# Mutating a minibinder against a lactococcin 972 family bacteriocin

The target was a lactococcin 972 family bacteriocin from Arthrobacter.

Target sequence: MSFKKKFALLGLTAALSAGALAPAMAASMNVGGGVLEYGTNGSVAYSNYFHARMNHYSTVQANGANYSSGCTVANAWSFKSVTQIPGVSYQYFYNFC

Starting binder sequence: MEFAIIITPEGITIIFPENENGGGNVAHFPDVKMSEKTAKRMERKFREFAKRSNLSDEELFQRMVRAVERARDDDDFEF

In silico complex, binder last:
Amino acid sequence: MSFKKKFALLGLTAALSAGALAPAMAASMNVGGGVLEYGTNGSVAYSNYFHARMNHYSTVQANGANYSSGCTVANAWSFKSVTQIPGVSYQYFYNFC
Amino acid sequence: MEFAIIITPEGITIIFPENENGGGNVAHFPDVKMSEKTAKRMERKFREFAKRSNLSDEELFQRMVRAVERARDDDDFEF
């Protein structure tokens, strides 16, 4: 049982969307003590994570399959992207290792 | 567990930013439309559901994702 009754206001910083060719969503969030950059740009769905003090990785889930960056040392960006397919919903993860 | 339902012109984003391992899960739904009132109702009902369950944070996240996917077609929430 790990549910915490805490309403935190999460800041959403919507990064500038590139063009209007295909559905695109780019976001940058301060989460987990680091910065998650994620979304779609018309070509890829991506999940990139930076943490200054902890080793980490990031993941894109597409069509039920996870695609991960591998463990990345502290003070570096992890990167993962997959080809964007219209109509597919994506999930984005960050985690520590 | 903290979570947020974020509504923007680009769609709906669900984030569970602090899992058991300290990491987080994000889902984005560009084609789902939901009013703020509906999102607040979903948030309240989900908190009640999570309080009564023994599900892991990952299982809870997937239940929320499923509920948002269904909300495109229905106002009732099943988690």

All structures and effects described here came from computation, and none was measured in an experiment.

## The binder's third strand and its surroundings

With A to L at position 4, the binder's predicted association with the target deteriorated. A4, in the binder's first strand, had made no lasting contact with the target, and the mutant could not be placed on it reliably. Leucine may have been too bulky here, but no contact showed this. The starting sequence remained the working design.

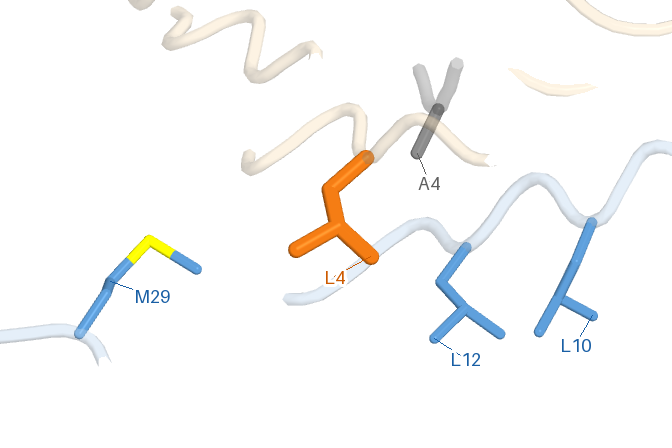
A to L at binder position 4, with the old side chain in gray, the new one in orange and target residues L10, L12 and M29 in blue. Dashes in these pictures mark polar contacts in a single prediction; some don't hold up in repeat predictions, and the text doesn't count them.

The variant with N to L at position 25 was predicted to engage the target less strongly than the working design did. In the binder's third strand, N25 had rested against target F93. Leucine might seem a natural partner for an aromatic ring, yet no trustworthy complex emerged, so hydrophobicity alone was apparently insufficient.

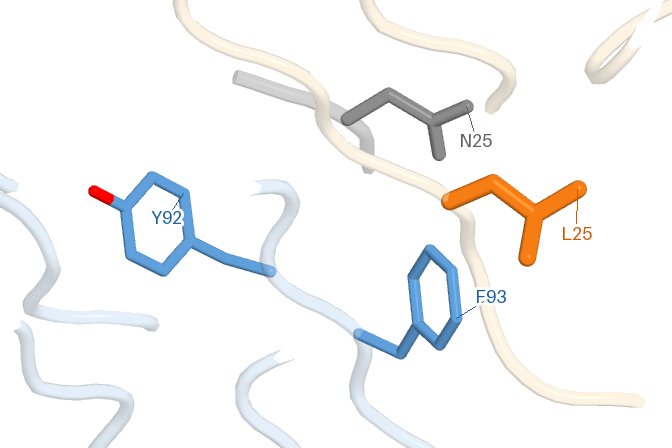
N to L at binder position 25, with target Y92 and F93.

When the binder carried E to Y at position 20, R to Y at position 47 and A to L at position 50, its predicted affinity fell. Of the original residues, only R47 had reached the target, grazing its F3. The mutant's placement was uncertain, and the loss could not be assigned to any one mutation.

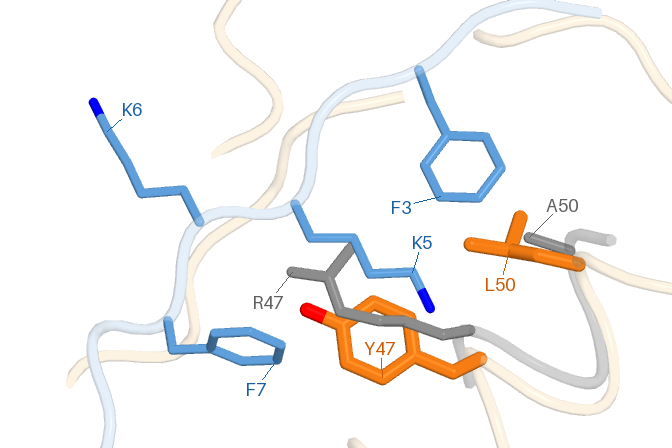
R to Y at binder position 47 and A to L at position 50, with target F3, K5, K6 and F7.

The next step tried G to P at position 24, and the prediction was reduced binding. Binder G24 had shared a backbone-to-backbone hydrogen bond with target Y94, the kind that joins neighboring strands. Proline lacks an amide hydrogen and restricts the backbone, which may explain why no convincing binding arrangement was found.

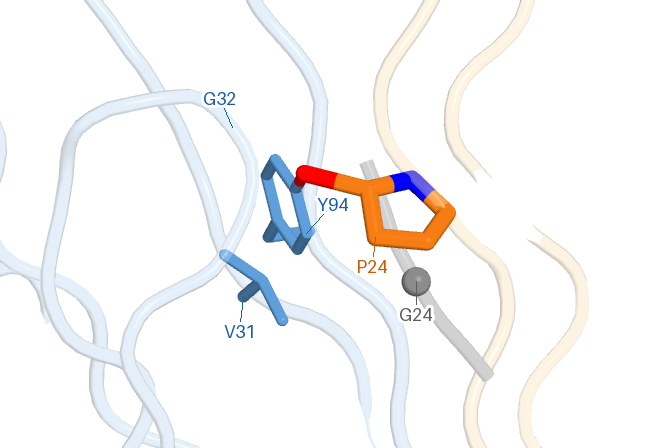
G to P at binder position 24, with target V31, G32 and Y94.

With G to K at position 22, the modelled association weakened. This loop glycine had lightly touched target Y94 and F96, and the lysine variant had no dependable placement. The turn into the third strand may have needed a backbone shape that glycine adopts easily. None of the mutations so far was kept.

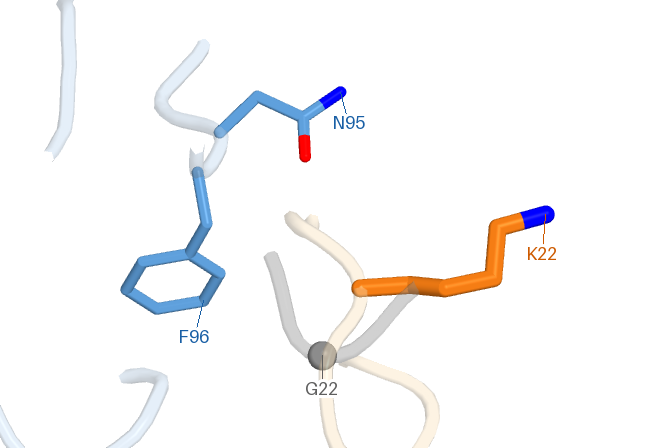
G to K at binder position 22, with target N95 and F96.

The variant with F to I at position 29 was predicted to engage the target far more strongly than the working design did. F29 had made no consistent contact, and I29 only brushed target S89. Elsewhere, binder A27 settled against target Q91, while binder I6 left target L12. Isoleucine is smaller and beta-branched, a shape that favors strands, so it may have helped the third strand sit properly. The mutation was carried forward.

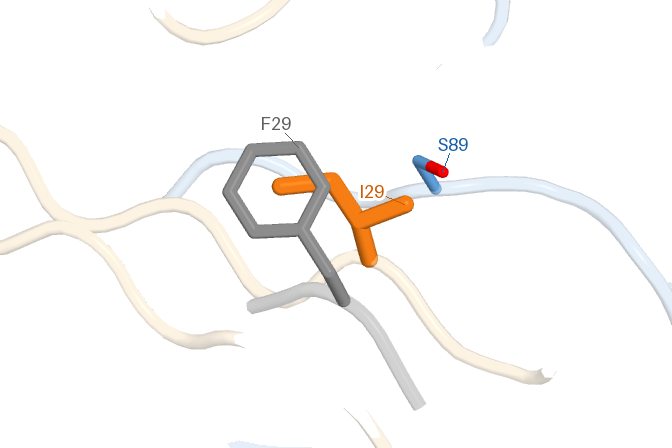
F to I at binder position 29, with target S89.

## The margins of the interface and the strand pairing

When the binder carried I to K at position 7, its predicted affinity rose. Neither residue held a contact with the target, but the binder shifted. Its G23 backbone gained a hydrogen bond to target N95, and its P30 met target G87 and V88, while its A27 left target Q91. The benefit was probably indirect, arising at both ends of the third strand. K7 joined I29 in the working design.

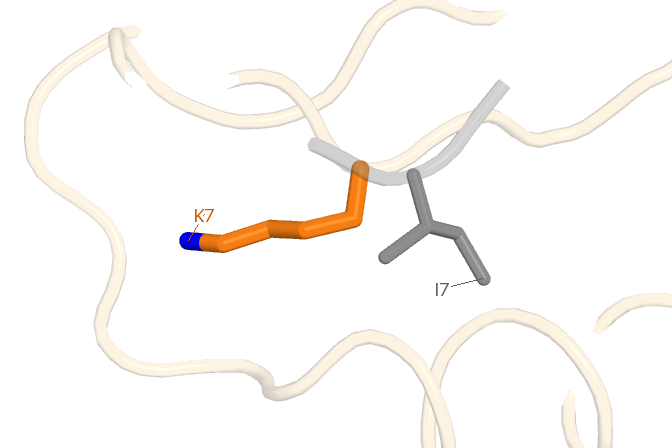
I to K at binder position 7, with no target residue near enough to be drawn.

For T to I at position 8, the prediction was greatly reduced binding. This loop position had no stable target contact before or after, but the bond from binder G23 to target N95 disappeared. The contacts did not fully explain so large a drop, and T8 stayed.

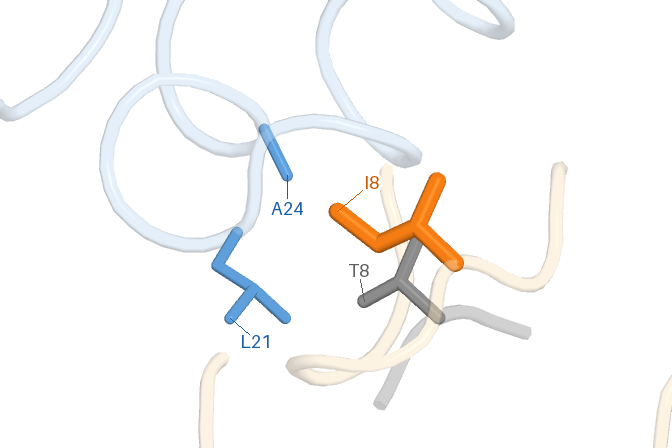
T to I at binder position 8, with target L21 and A24.

With R to Q at position 47, the predicted association deteriorated sharply. Neither side chain, on the binder's first helix, engaged the target steadily in this design. Nevertheless, the binder moved: its V26 left target Y92, its H28 lost a backbone pairing with target Y90, and its P30 left target G87. Arginine may have supported the binder's own structure, and it was retained.

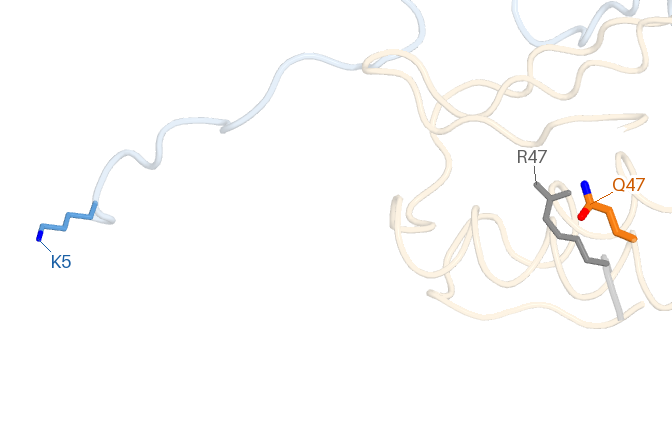
R to Q at binder position 47, with target K5.

The variant with E to Y at position 18 was predicted to engage the target less strongly than the working design did. E18 had skimmed target G32 and Y94, whereas tyrosine found no regular partner. The binder shifted, losing the hydrogen bonds from its P17 and G23 backbones to target Y94 and N95, respectively, and its V26 contact with target Y92. The ring perhaps disturbed this loop, and the mutation was dropped.

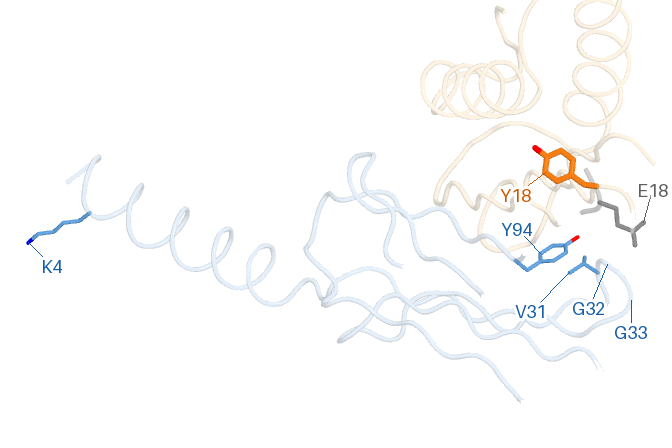
E to Y at binder position 18, with target K4, V31, G32, G33 and Y94.

When the binder carried E to Q at position 2, G to H at position 23 and V to I at position 26, its predicted affinity fell steeply. Binder E2 had leaned on target K5, and binder G23 had bonded to target N95. Binder V26 had lain against target Y38 and Y92 while pairing with the Y92 backbone. The mutant gave no reliable complex and was discarded. Crowding at position 23 or 26 was plausible, but no mutation was tested alone.

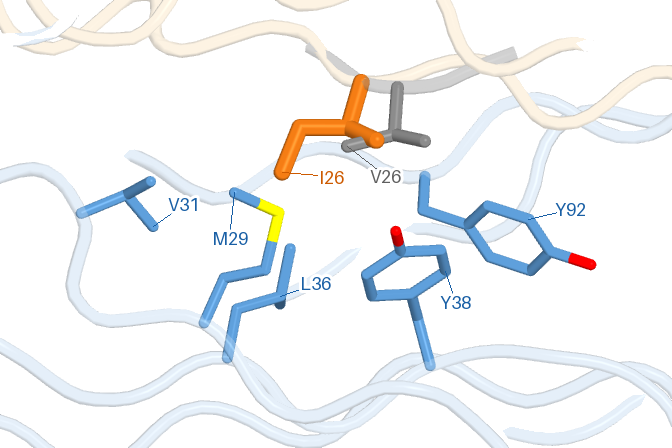
V to I at binder position 26, with target M29, V31, L36, Y38 and Y92.

The following step tried F to I at position 3, and the prediction was reduced binding. Neither residue kept a target contact, yet the binder was displaced, and its G23, V26 and H28 lost contacts with target N95, Y92 and Y90, respectively. The exchange that had helped in a strand at position 29 did not transfer to this loop and was not kept.

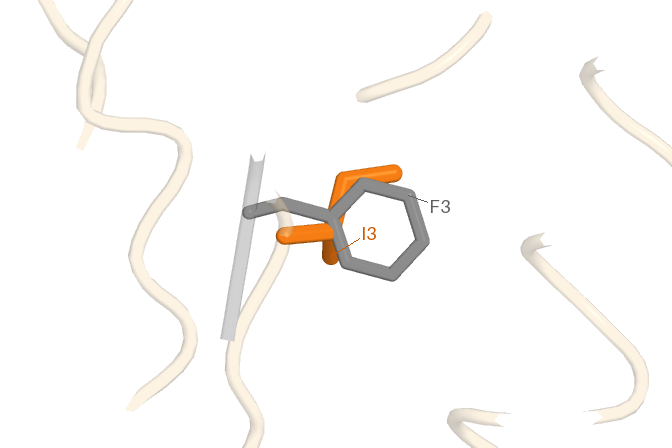
F to I at binder position 3, with the old binder laid onto the new pose and no target residue close enough to draw.

## The surface around target M25 and Y38

With E to Y at position 10, the computed association worsened. Binder E10 had rested on target M25, while tyrosine only grazed target A14 and L16. In the shifted complex, binder V26 gained target M29 but lost its packing against target Y92, and the bonds from binder G23 to target N95 and binder H28 to target Y90 broke. The new contacts apparently did not compensate, and E10 stayed.

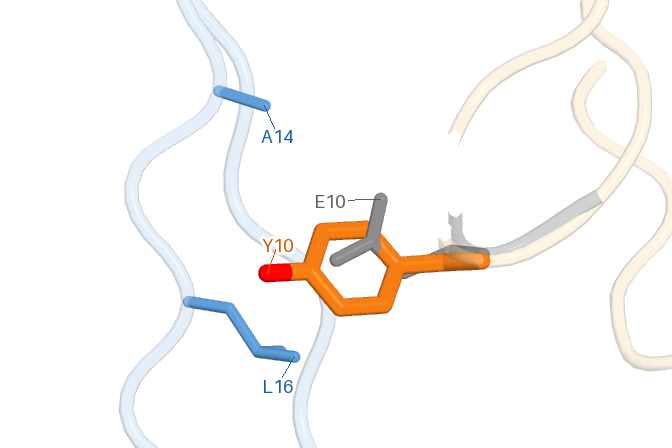
E to Y at binder position 10, with target A14 and L16 and the old binder laid onto the new pose.

The variant with T to E at position 13 was predicted to engage the target more strongly than the working design did. Threonine, in the binder's second strand, had lacked a steady partner on the target. Glutamate lay against target M25 and hydrogen-bonded to target Y38. Its extra length probably allowed both, since its methylene groups can pack while its carboxylate accepts a bond from a tyrosine hydroxyl. E13 entered the working design.

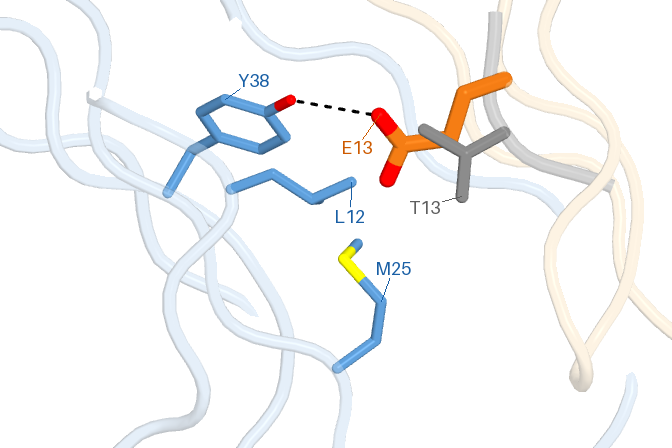
T to E at binder position 13, with target L12, M25 and Y38.

## Along the target strand from Y90 to F96

When the binder carried E to D at position 2, N to M at position 25 and D to N at position 31, its predicted affinity rose. Position 2 lost its faint contacts with target F3, K4 and K5, binder M25 kept the contact with target F93, and binder N31 still only brushed target G87. Binder H28 gained packing against target Y38 and Y92, and the binder's G23 backbone switched its bond from target N95 to Y94.

Flexible, unbranched methionine may have fitted against F93 where leucine had not, although the surrounding design differed and the three mutations were never separated. All three were kept.

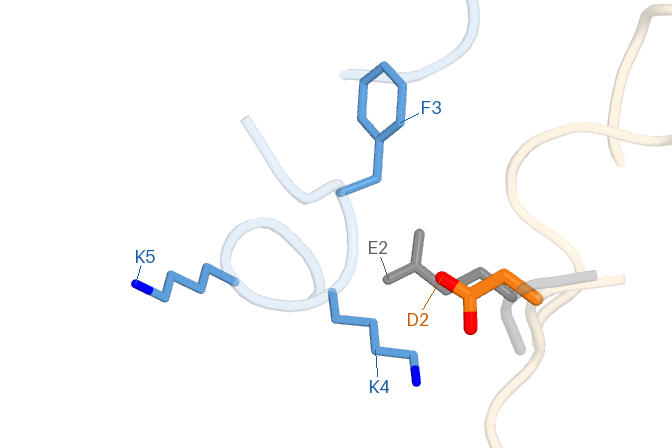
E to D at binder position 2, with target F3, K4 and K5.

Another step tried G to P at position 24 in this newer design, and the prediction was greatly reduced binding. Proline pressed against target V31 and Y94, but the backbone pairing with Y94 was gone, as was the bond from binder P17 to that residue. Binder R72 gained a hydrogen bond to the target's G87 backbone. These additions seemingly could not replace the strand pairing, and glycine remained.

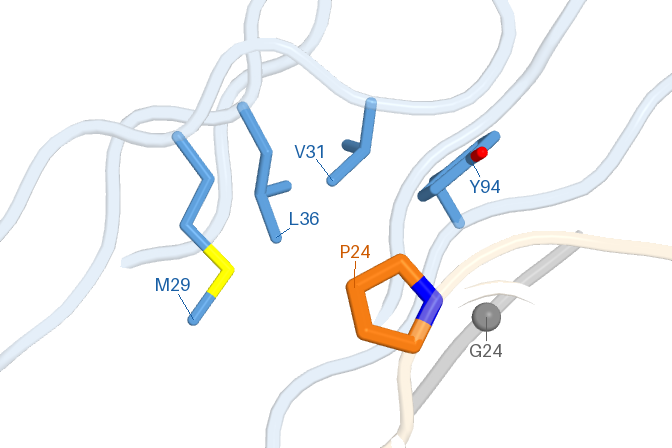
G to P at binder position 24, with target M29, V31, L36 and Y94.

With I to K at position 29, the predicted association deteriorated. Whereas isoleucine had scarcely met target S89, lysine hydrogen-bonded to target S89, Q91 and the Y90 backbone. The binder also moved, bringing its I6, T8 and E10 onto target F7, L12 and A14, respectively. However, binder G23 lost its bond to target Y94, and binder H28 lost both its packing against target Y38 and its pairing with target Y90. The new bonds may have drawn the strand out of alignment, and I29 was retained.

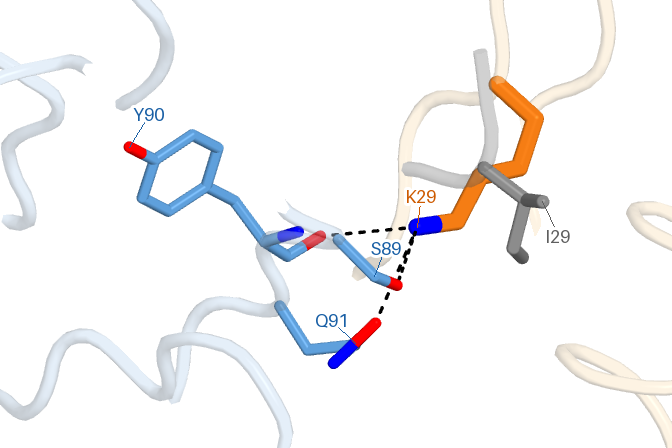
I to K at binder position 29, with target S89, Y90 and Q91.

## The whole interface

The best design combined E to D at position 2, I to K at position 7, T to E at position 13, N to M at position 25, F to I at position 29 and D to N at position 31. It was predicted to bind far better than the starting design, and its interface was modelled with confidence.

Final binder sequence: MDFAIIKTPEGIEIIFPENENGGGMVAHIPNVKMSEKTAKRMERKFREFAKRSNLSDEELFQRMVRAVERARDDDDFEF

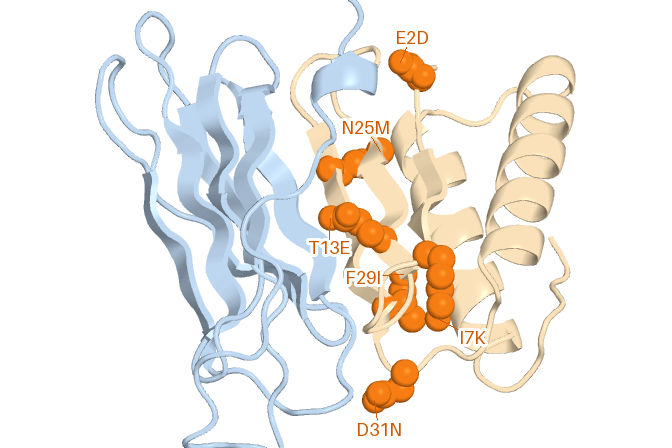
The whole final complex, with the target in pale blue, the binder in pale orange and the side chains that differ from the start as orange spheres.

The predictions favored a binder strand that paired with the target's backbone, with binder G24, V26 and H28 bonded to target Y94, Y92 and Y90. Backbone bonds from binder P17 and G23 to target Y94 held one end, and binder P30 covered target G87 to S89 at the other.

Around that pairing, they favored hydrophobic or ring-shaped side chains on the target's aromatic residues: binder V26 and H28 on Y38 and Y92, binder M25 and F61 on F93, and binder I15 on F7 as well as target M29. Long polar side chains supplied hydrogen bonds, from binder E13, Q62 and E69 to target Y38, Q91 and S89, respectively. Isoleucine at binder position 29 and lysine at 7 were preferred despite little or no direct contact.

In the binder, the predictions disfavored proline at 24, lysine at 22 or 29, leucine at 4 or 25, and tyrosine in place of the glutamates at 10 and 18. Even residues without steady contacts, such as binder F3, T8 and R47, were costly to replace. Above all, new contacts were favored only when the strand pairing survived.